# Nanobody mutations against a DUF6894 protein

The surface this nanobody covers combines one side of a helix, the neighboring strands and an acidic loop. It belongs to the target, a DUF6894 domain-containing protein from Alphaproteobacteria.

Target sequence: MAQYFLHVHNGTGFTRDEEGQDFADLTAARIGAIDGIRSILSEEVRSGALDLAGQVEVTDAAGHIALTLPFEEAVEIHRRSTTIEESL

Starting nanobody: EVQLLESGGGEVQPGGSLRLSCAASGSTFSTYPMSWYRQAPGKQREWVSTIYFSGFTQYAESVKGRFTISRDNAKNTLYLQMSSLRAEDTAVYYCARSKYGKFGRESDIDYWGQGTLVTVKP

Modelled complex:
């Protein structure tokens, strides 16, 4: 278990995590950060926007950056070929 | 209003198994981190396990390998499957929901259940 802090940079500015969370390891912290990003983006989509320019900065208790995770890495965006059958 | 109601607690022998349930009402919880906490007599409430929106799970070291958190979003129900139970697992177990758009920190929790008692006999 290790403590990490998940700070958010996005269109509203910077949101510092002052509490932190315990994760099994950095891989677990990455997965937790991805989950939070998807929650944020889902809320934006319901308002008709999708801004992928943000990121989560994961730091340890000493403030050292352990991981920087862009919002665009938390999702996959697919555009599929349209067939004549879909236009019906 | 969101309400969380735990069930499935009871008495069990050491090495036994129990399955706890937490039924949610009021709104869907499928997009929220959900957690189990427990409080033994005379002790501070402690984190047990969290399941995130993605289905990712985390466990406290003391329960890892023995407990499994899961949920059924269609039923708005959270589960904790407990096995290889020990006397130190005796506690009141609480279901908890984290706020939307947050990271599942304890301070992010906006709703707590009333608790269900698990007793593992000596």
């Amino acid at each position: 278990m290790a403590q990490y802090f998940l700070h958010v940079h996005n269109g509203t500015g910077f949101t510092r995590d002052e509490e932190g969370q315990d994760f099994a390891d950095l891989t677990a912290a990455r997965i937790g950060a991805i989950d939070g990003i998807r929650s944020i983006l889902s809320e934006e989509v319901r308002s008709g926007a999708l801004d992928l320019a943000g990121q989560v900065e994961v730091t340890d208790a000493a403030g050292h950056i352990a991981l920087t995770l862009p919002f665009e890495e938390a999702v996959e965006i697919h555009r599929r070929s349209t067939t004549i059958e879909e236009s019906l | 209003e969101v309400q969380l109601l735990e069930s499935g607690g009871g008495e069990v022998q050491p090495g036994g198994s129990l399955r706890l349930s937490c039924a949610a009402s009021g709104s869907t919880f499928s997009t929220y981190p959900m957690s189990w906490y427990r409080q033994a007599p005379g002790k501070q409430r402690e984190w047990v396990s969290t399941i995130y929106f993605s289905g990712f799970t985390q466990y406290a070291e003391s329960v890892k390998g023995r407990f499994t958190i899961s949920r059924d979003n269609a039923k708005n129900t959270l589960y904790l499957q407990m096995s290889s139970l020990r006397a130190e697992d005796t506690a009141v177990y609480y279901c908890a929901r984290s706020k939307y758009g947050k990271f599942g920190r304890e301070s992010d929790i906006d709703y707590w259940g009333q608790g269900t008692l698990v007793t593992v006999k000596p």

All structures and binding effects here are computed, and none has been tested experimentally. Each candidate mutates the working design, meaning the best nanobody so far, and is compared with it. Numbering runs sequentially along each chain rather than by an antibody scheme, and CDR1 to CDR3 are the binder's variable loops.

## Ser54 to Asp

What happens when Ser54 in CDR2 becomes Asp?

Result: The candidate ranks far worse. Ser54 makes a backbone hydrogen bond to Asp35 on the target helix, whereas the mutant cannot be placed reliably. Repulsion between neighboring carboxylates is a likely cause.

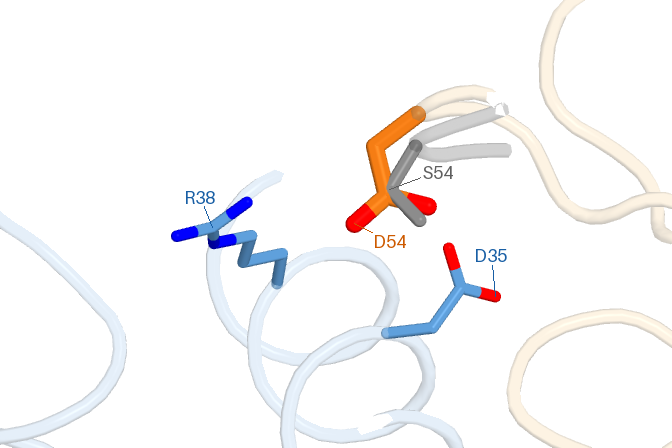
Ser54 to Asp, overlaid on the earlier pose, with the old side chain gray, the new one orange, and target Asp35 and Arg38 blue. In every panel, a dashed line is a polar contact in that particular model; only those that persist from model to model count as bonds in the text.

## Gln58 to Ser

How does shortening CDR2's Gln58 to Ser affect the design?

Result: Predicted affinity decreases. Gln58 rests against target Phe23 and hydrogen-bonds to the backbone of target Ala24. Serine may be too short to reach either, although the mutant's binding geometry is uncertain.

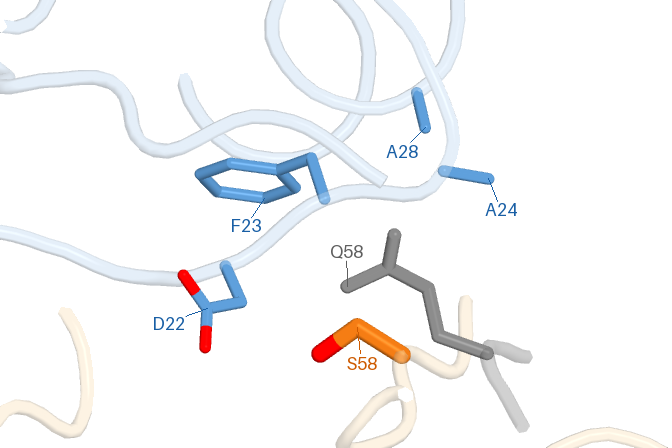
Gln58 to Ser beside target Asp22, Phe23 and Ala24.

## Phe103 to Gly

What follows from changing Phe103 to Gly in CDR3?

Result: The mutation is predicted to be strongly deleterious. Phe103 nestles between target strand residues Leu6, Val8 and Val56 and target helix residues Ala33, Gly36 and Ile40, with a backbone hydrogen bond to target Gln21. Glycine would presumably leave this hydrophobic pocket empty, and no dependable complex emerges.

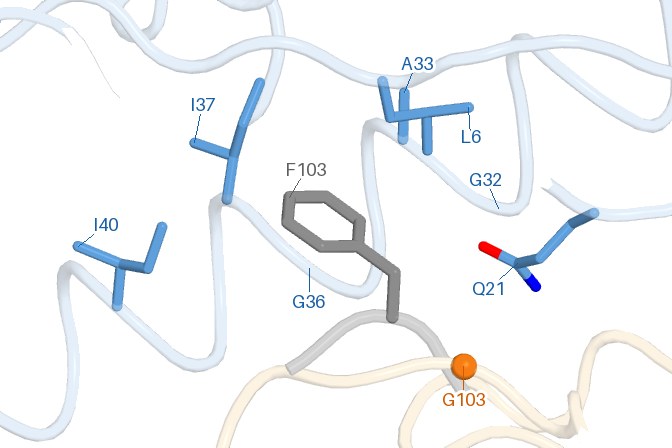
Phe103 to Gly, overlaid on the earlier pose, among target Leu6, Ala33, Gly36 and Ile40.

## Phe53 to Tyr and Glu106 to His

How do Phe53 to Tyr in CDR2 and Glu106 to His in CDR3 fare together?

Result: The pair ranks lower. Both original residues make backbone hydrogen bonds, Phe53 to target Asp35 and Glu106 to target Glu19. The new contacts are unresolved, and neither mutation can be blamed individually.

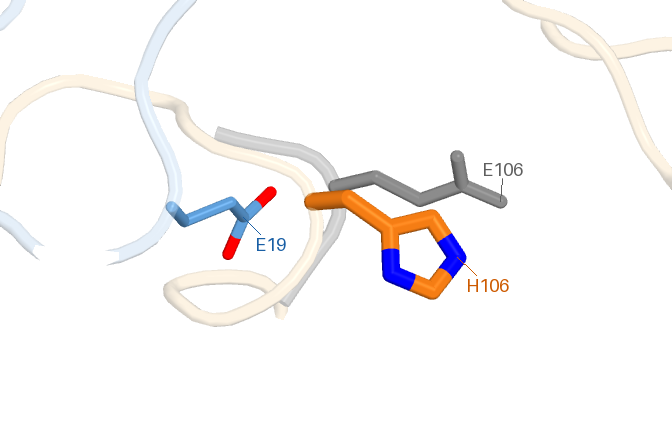
Glu106 to His next to target Glu19.

## Tyr59 to Gly

What does mutating Tyr59 to Gly in CDR2 do?

Result: This candidate ranks higher and becomes the working design. Either residue only grazes target Met1, while the binder's Phe53 gains packing against target Asp35. The benefit may be indirect, perhaps through a change in how CDR2 sits.

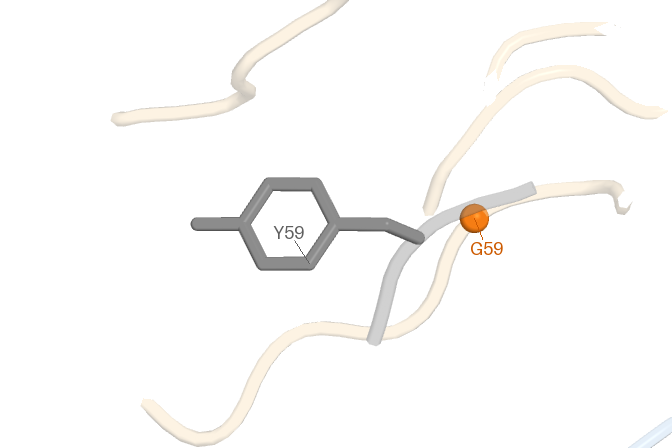
Tyr59 to Gly, with no target residue near enough to draw.

## Phe53 to Arg

What if CDR2's Phe53 becomes a positively charged Arg?

Result: Predicted affinity decreases sharply. Phe53 lies against target Asp35 and Arg38 and makes a backbone hydrogen bond to the former. Arginine could in principle pair with the aspartate, but the mutant has no trustworthy pose, so repulsion from target Arg38 may outweigh that attraction.

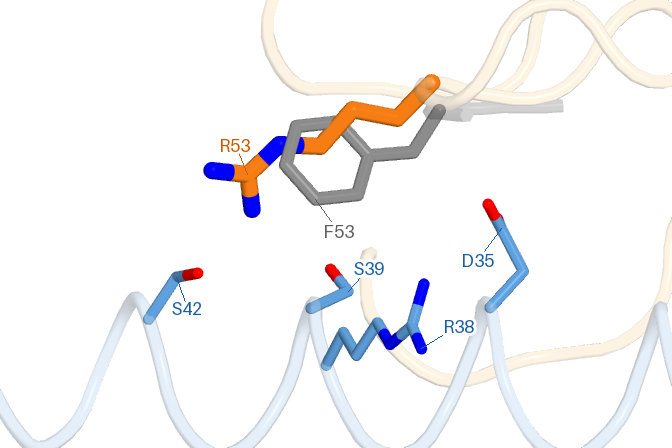
Phe53 to Arg, overlaid on the earlier pose, near target Asp35 and Arg38.

## Phe53 to Pro

How does Phe53 to Pro compare with the working design?

Result: The mutation is predicted to be neutral and is not kept. Proline still touches target Asp35, but it lacks an amide hydrogen and the backbone bond disappears, as do the packing against target Arg38 and the bonds from binder Ser54 to target Asp35. These interactions appear dispensable, or are offset by a stiffer loop.

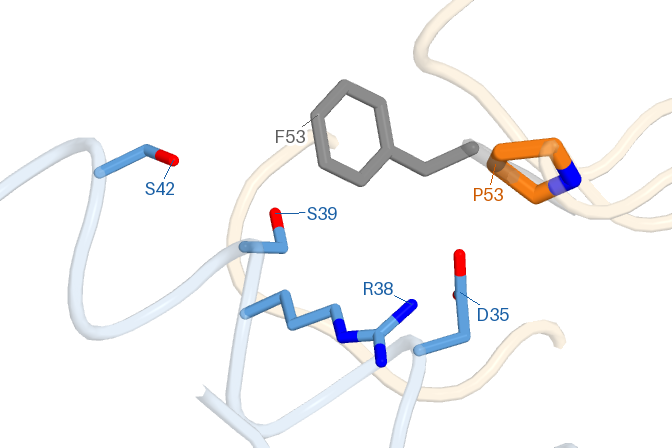
Phe53 to Pro facing target Asp35, Arg38 and Ser39.

## Pro33 to Ile

What is the effect of Pro33 to Ile in CDR1?

Result: Predicted affinity increases, and Ile33 joins Gly59 in the working design. Neither proline nor isoleucine contacts the target consistently. The binder's Tyr52, however, gains packing against target Gly32 and loses a hydrogen bond to target Gln21, which suggests an indirect effect through neighboring residues.

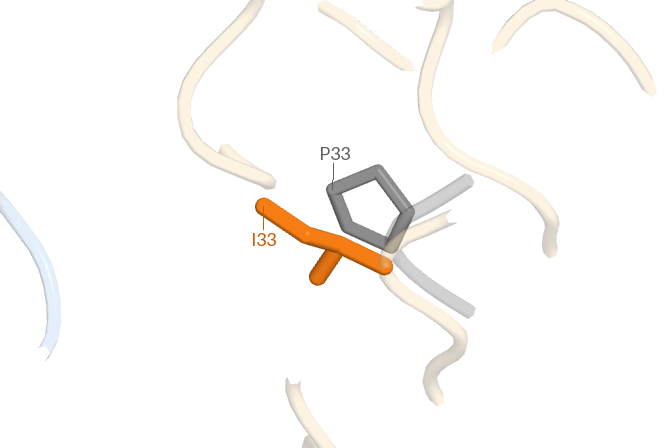
Pro33 to Ile, with no target residue within drawing distance.

## Phe103 to Tyr

What comes of adding a hydroxyl in CDR3 by changing Phe103 to Tyr?

Result: The candidate ranks far lower. Phenylalanine fits among target Leu6, Val8, Ile40 and Val56, but the tyrosine version cannot be positioned with confidence. The pocket probably offers neither room nor a hydrogen-bond partner for the hydroxyl.

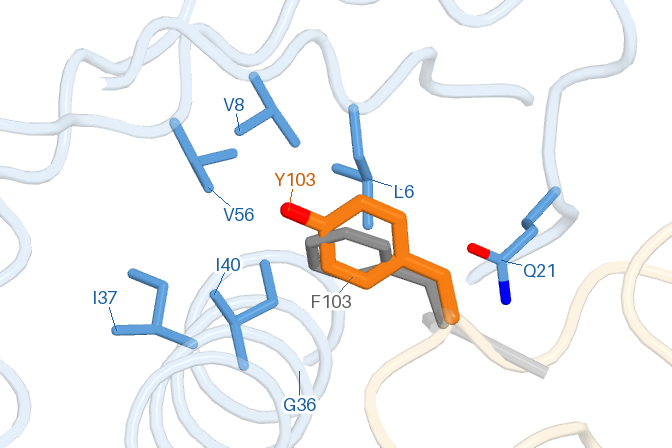
Phe103 to Tyr, overlaid on the earlier pose, among target Leu6, Val8, Ile40 and Val56.

## Phe103 to Tyr and Glu106 to Tyr

And if Phe103 to Tyr comes with a second CDR3 mutation, Glu106 to Tyr?

Result: Together they rank far worse. Glu106 makes a backbone hydrogen bond to target Glu19 but also brings a like charge close to it. Removing that charge does not rescue Tyr103, and the complex remains ill-defined. The effect of Tyr106 alone is unknown.

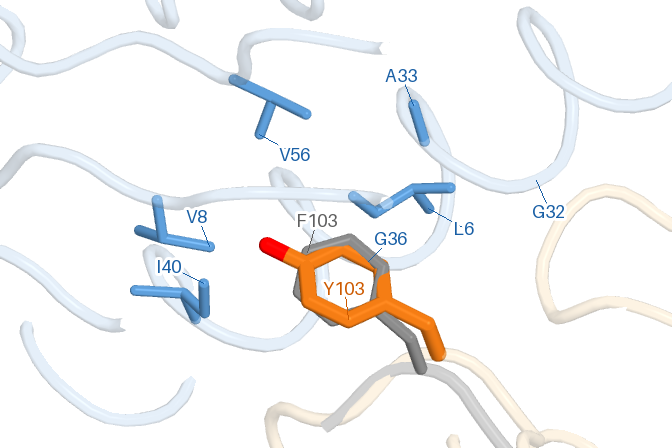
Phe103 to Tyr in the double mutant, with target Leu6, Val8, Ala33 and Ile40.

## Arg105 to Asn

How does the design respond to Arg105 to Asn in CDR3?

Result: Predicted affinity decreases greatly. Arg105 lies along target Asp17, Glu19 and Gln21 and forms a salt bridge with that aspartate. Asparagine hydrogen-bonds to target Asp17 and Gln21, but a short, neutral side chain apparently cannot replace arginine's charge and reach at this acidic loop.

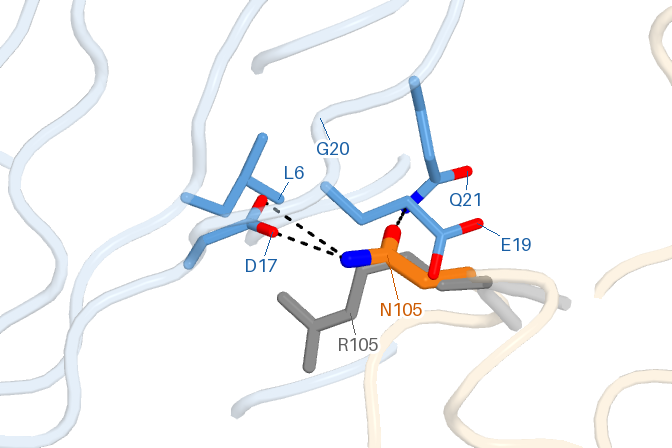
Arg105 to Asn beside target Asp17, Glu19 and Gln21.

## Phe56 to Val

Where does Phe56 to Val in CDR2 rank?

Result: It ranks much lower. The ring covers Ala28 and Ile31 on the target helix, whereas valine reaches only the isoleucine. The binder's Gln58 also loses its bond to the backbone of target Ala24. Size seems to matter here as well as hydrophobicity.

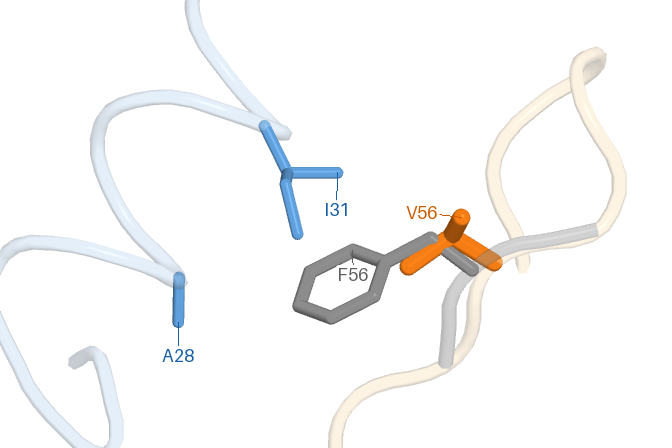
Phe56 to Val against target Ala28 and Ile31.

## Gly101 to Asn

What happens when CDR3 gains a side chain through Gly101 to Asn?

Result: The mutation is predicted to be deleterious. Asparagine keeps the backbone bond to target Ser39, adds packing against target Ile40 and Glu43, and hydrogen-bonds to the latter. Elsewhere, binder Glu61 loses touch with target Met1. These contacts do not readily explain the decline; the loop may favor a backbone shape suited to glycine.

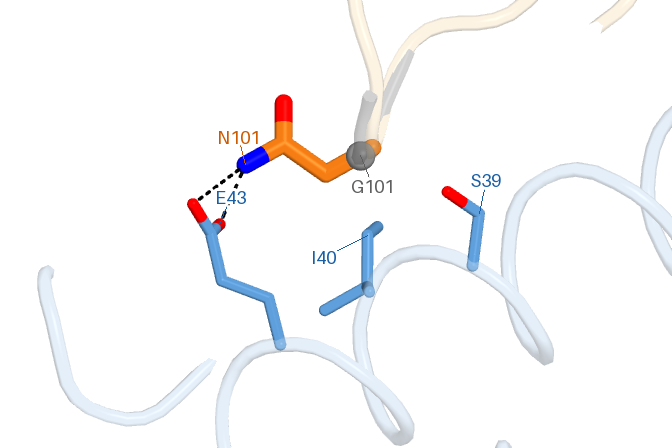
Gly101 to Asn near target Ser39, Ile40 and Glu43.

## Arg105 to Tyr and Ser107 to Tyr

What do Arg105 to Tyr and Ser107 to Tyr do to CDR3?

Result: This candidate ranks much worse and has no reliable binding mode. Tyrosine cannot reproduce Arg105's salt bridge to target Asp17, and it may be too bulky where Ser107 bonds to target Glu19 through both backbone and side chain. The two effects cannot be separated here.

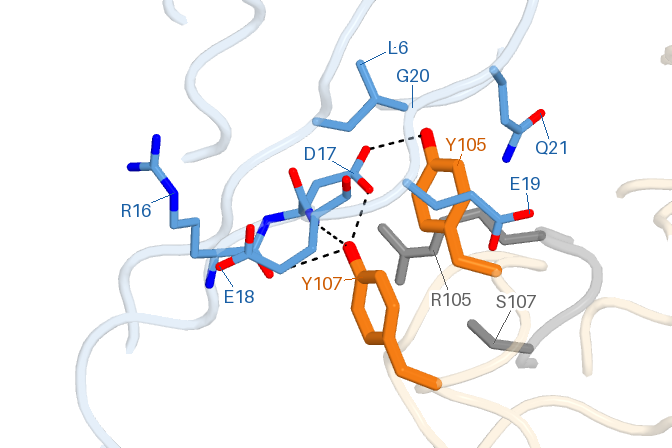
Arg105 to Tyr and Ser107 to Tyr along target Asp17, Glu19 and Gln21.

## Gln58 to Tyr and Arg105 to Asn

How does Gln58 to Tyr in CDR2 combine with Arg105 to Asn in CDR3?

Result: The combination is predicted to be strongly deleterious. In the working design, Gln58 bonds to the backbone of target Asp22 and Ala24, and Arg105 pairs with target Asp17. The mutant's placement is uncertain. Since Asn105 alone ranks far lower, little can be concluded about Tyr58.

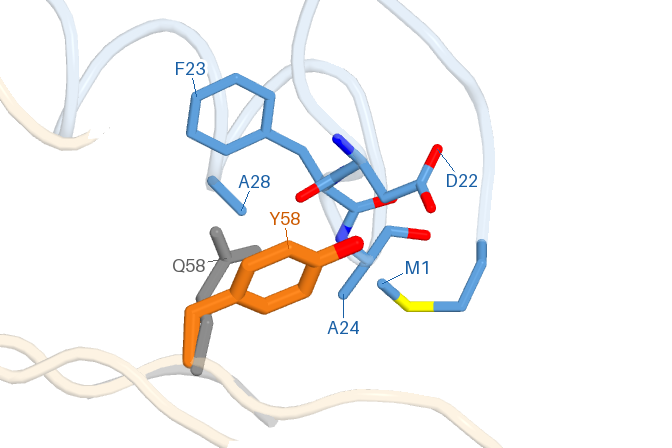
Gln58 to Tyr, overlaid on the earlier pose, by target Asp22, Phe23 and Ala24.

## Phe53 to Ile and Tyr100 to Ser

What follows from Phe53 to Ile in CDR2 together with Tyr100 to Ser in CDR3?

Result: The pair ranks better, and both mutations enter the working design. Ile53 keeps the backbone bond to target Asp35 but gives up the ring's packing there and on target Arg38. Ser100 touches target Glu43, while tyrosine also reaches target Ser42. The reduced contacts do not explain the gain, and neither mutation can take sole credit.

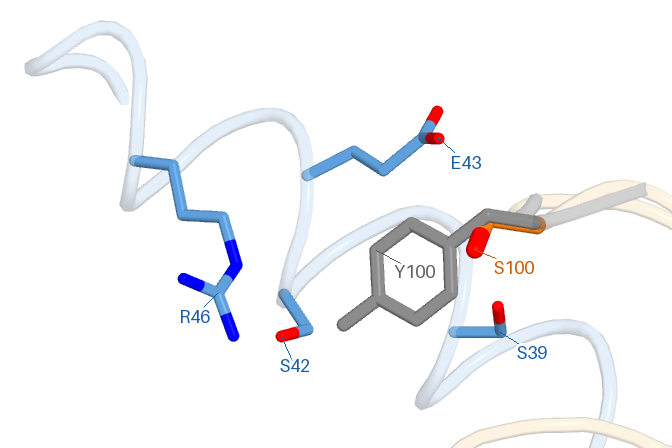
Tyr100 to Ser near target Ser42, Glu43 and Arg46.

## Gly59 to Leu and Phe103 to Thr

How does a candidate with Gly59 to Leu in CDR2 and Phe103 to Thr in CDR3 fare?

Result: Predicted affinity decreases steeply, and no convincing complex is modeled. Gly59 only brushes target Met1, while Phe103 fills the hydrophobic pocket. Small, polar threonine is therefore the likelier cause, although leucine may contribute.

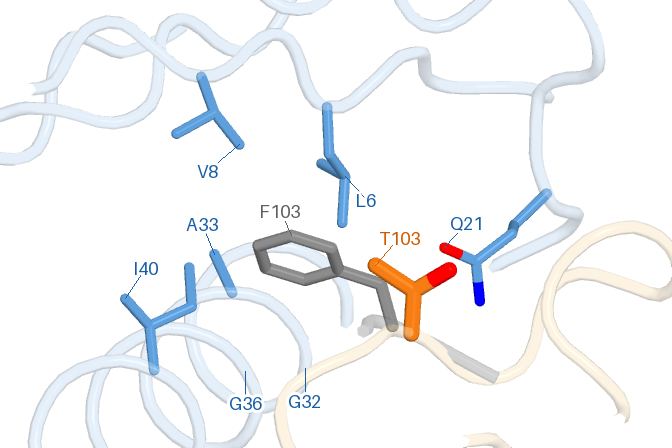
Phe103 to Thr, overlaid on the earlier pose, among target Leu6, Val8, Ala33 and Ile40.

## Ile53 to Asn

What if Ile53 in CDR2 becomes a polar Asn?

Result: The candidate ranks about the same, so Ile53 stays. Asparagine preserves the backbone bond to target Asp35 and adds packing against it. The position does not appear to require a hydrophobic side chain.

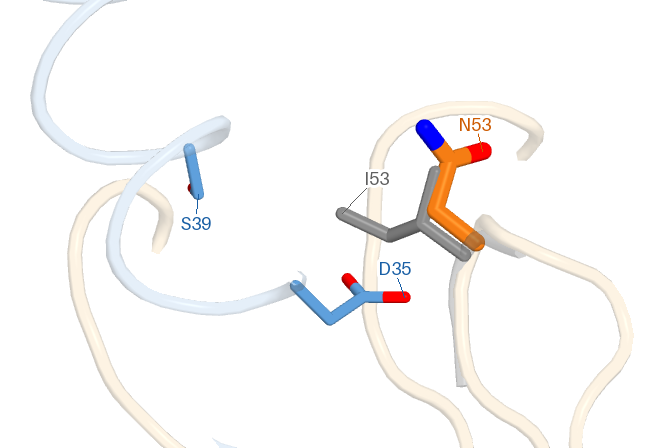
Ile53 to Asn beside target Asp35 and Ser39.

## Phe103 to His

What does exchanging rings, Phe103 to His, do in CDR3?

Result: The mutant ranks far lower. Phenylalanine's contacts with target Leu6, Val8, Ile40 and Val56 give way to an uncertain pose. Histidine is aromatic but smaller and more polar, and its nitrogens are probably costly to bury among these side chains.

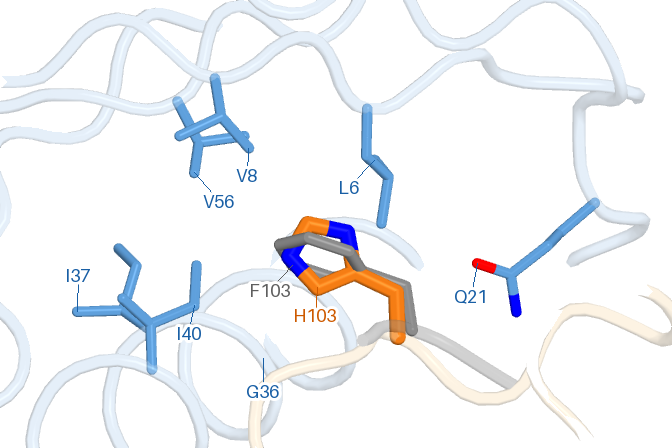
Phe103 to His among target Leu6, Val8, Ile40 and Val56.

## The final design

The best design overall carries Pro33 to Ile, Phe53 to Ile, Tyr59 to Gly and Tyr100 to Ser. It ranks far better than the start, and its interface is predicted with confidence.

Final sequence: EVQLLESGGGEVQPGGSLRLSCAASGSTFSTYIMSWYRQAPGKQREWVSTIYISGFTQGAESVKGRFTISRDNAKNTLYLQMSSLRAEDTAVYYCARSKSGKFGRESDIDYWGQGTLVTVKP

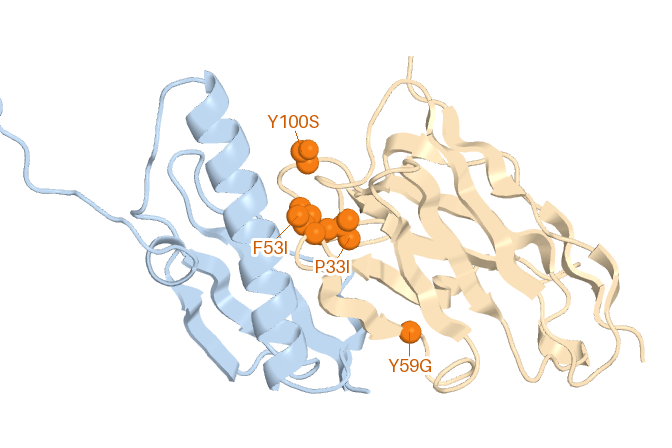
The final complex, with the target pale blue, the binder pale orange and the side chains that differ from the start as orange spheres.

## What does this target want from a binder?

The predictions favor phenylalanine at binder position 103, filling the pocket between the target's helix and strands, and arginine at 105, pairing with target Asp17. They also favor a large hydrophobic side chain at 56 over target Ala28 and Ile31, a glutamine at 58 that reaches the target backbone, and glycine at 101. Binder residues 106 and 107 add backbone hydrogen bonds to target Glu19.

The predicted gains lie around this core, with Ile33, Gly59, and Ile53 together with Ser100. Binder position 53 accepts quite varied side chains.

The models argue against smaller or more polar residues at 103, loss of the long, charged side chain at 105, and shorter side chains at 56 or 58. They also disfavor Asp54 beside target Asp35 and Arg53 near target Arg38, probably because like charges repel.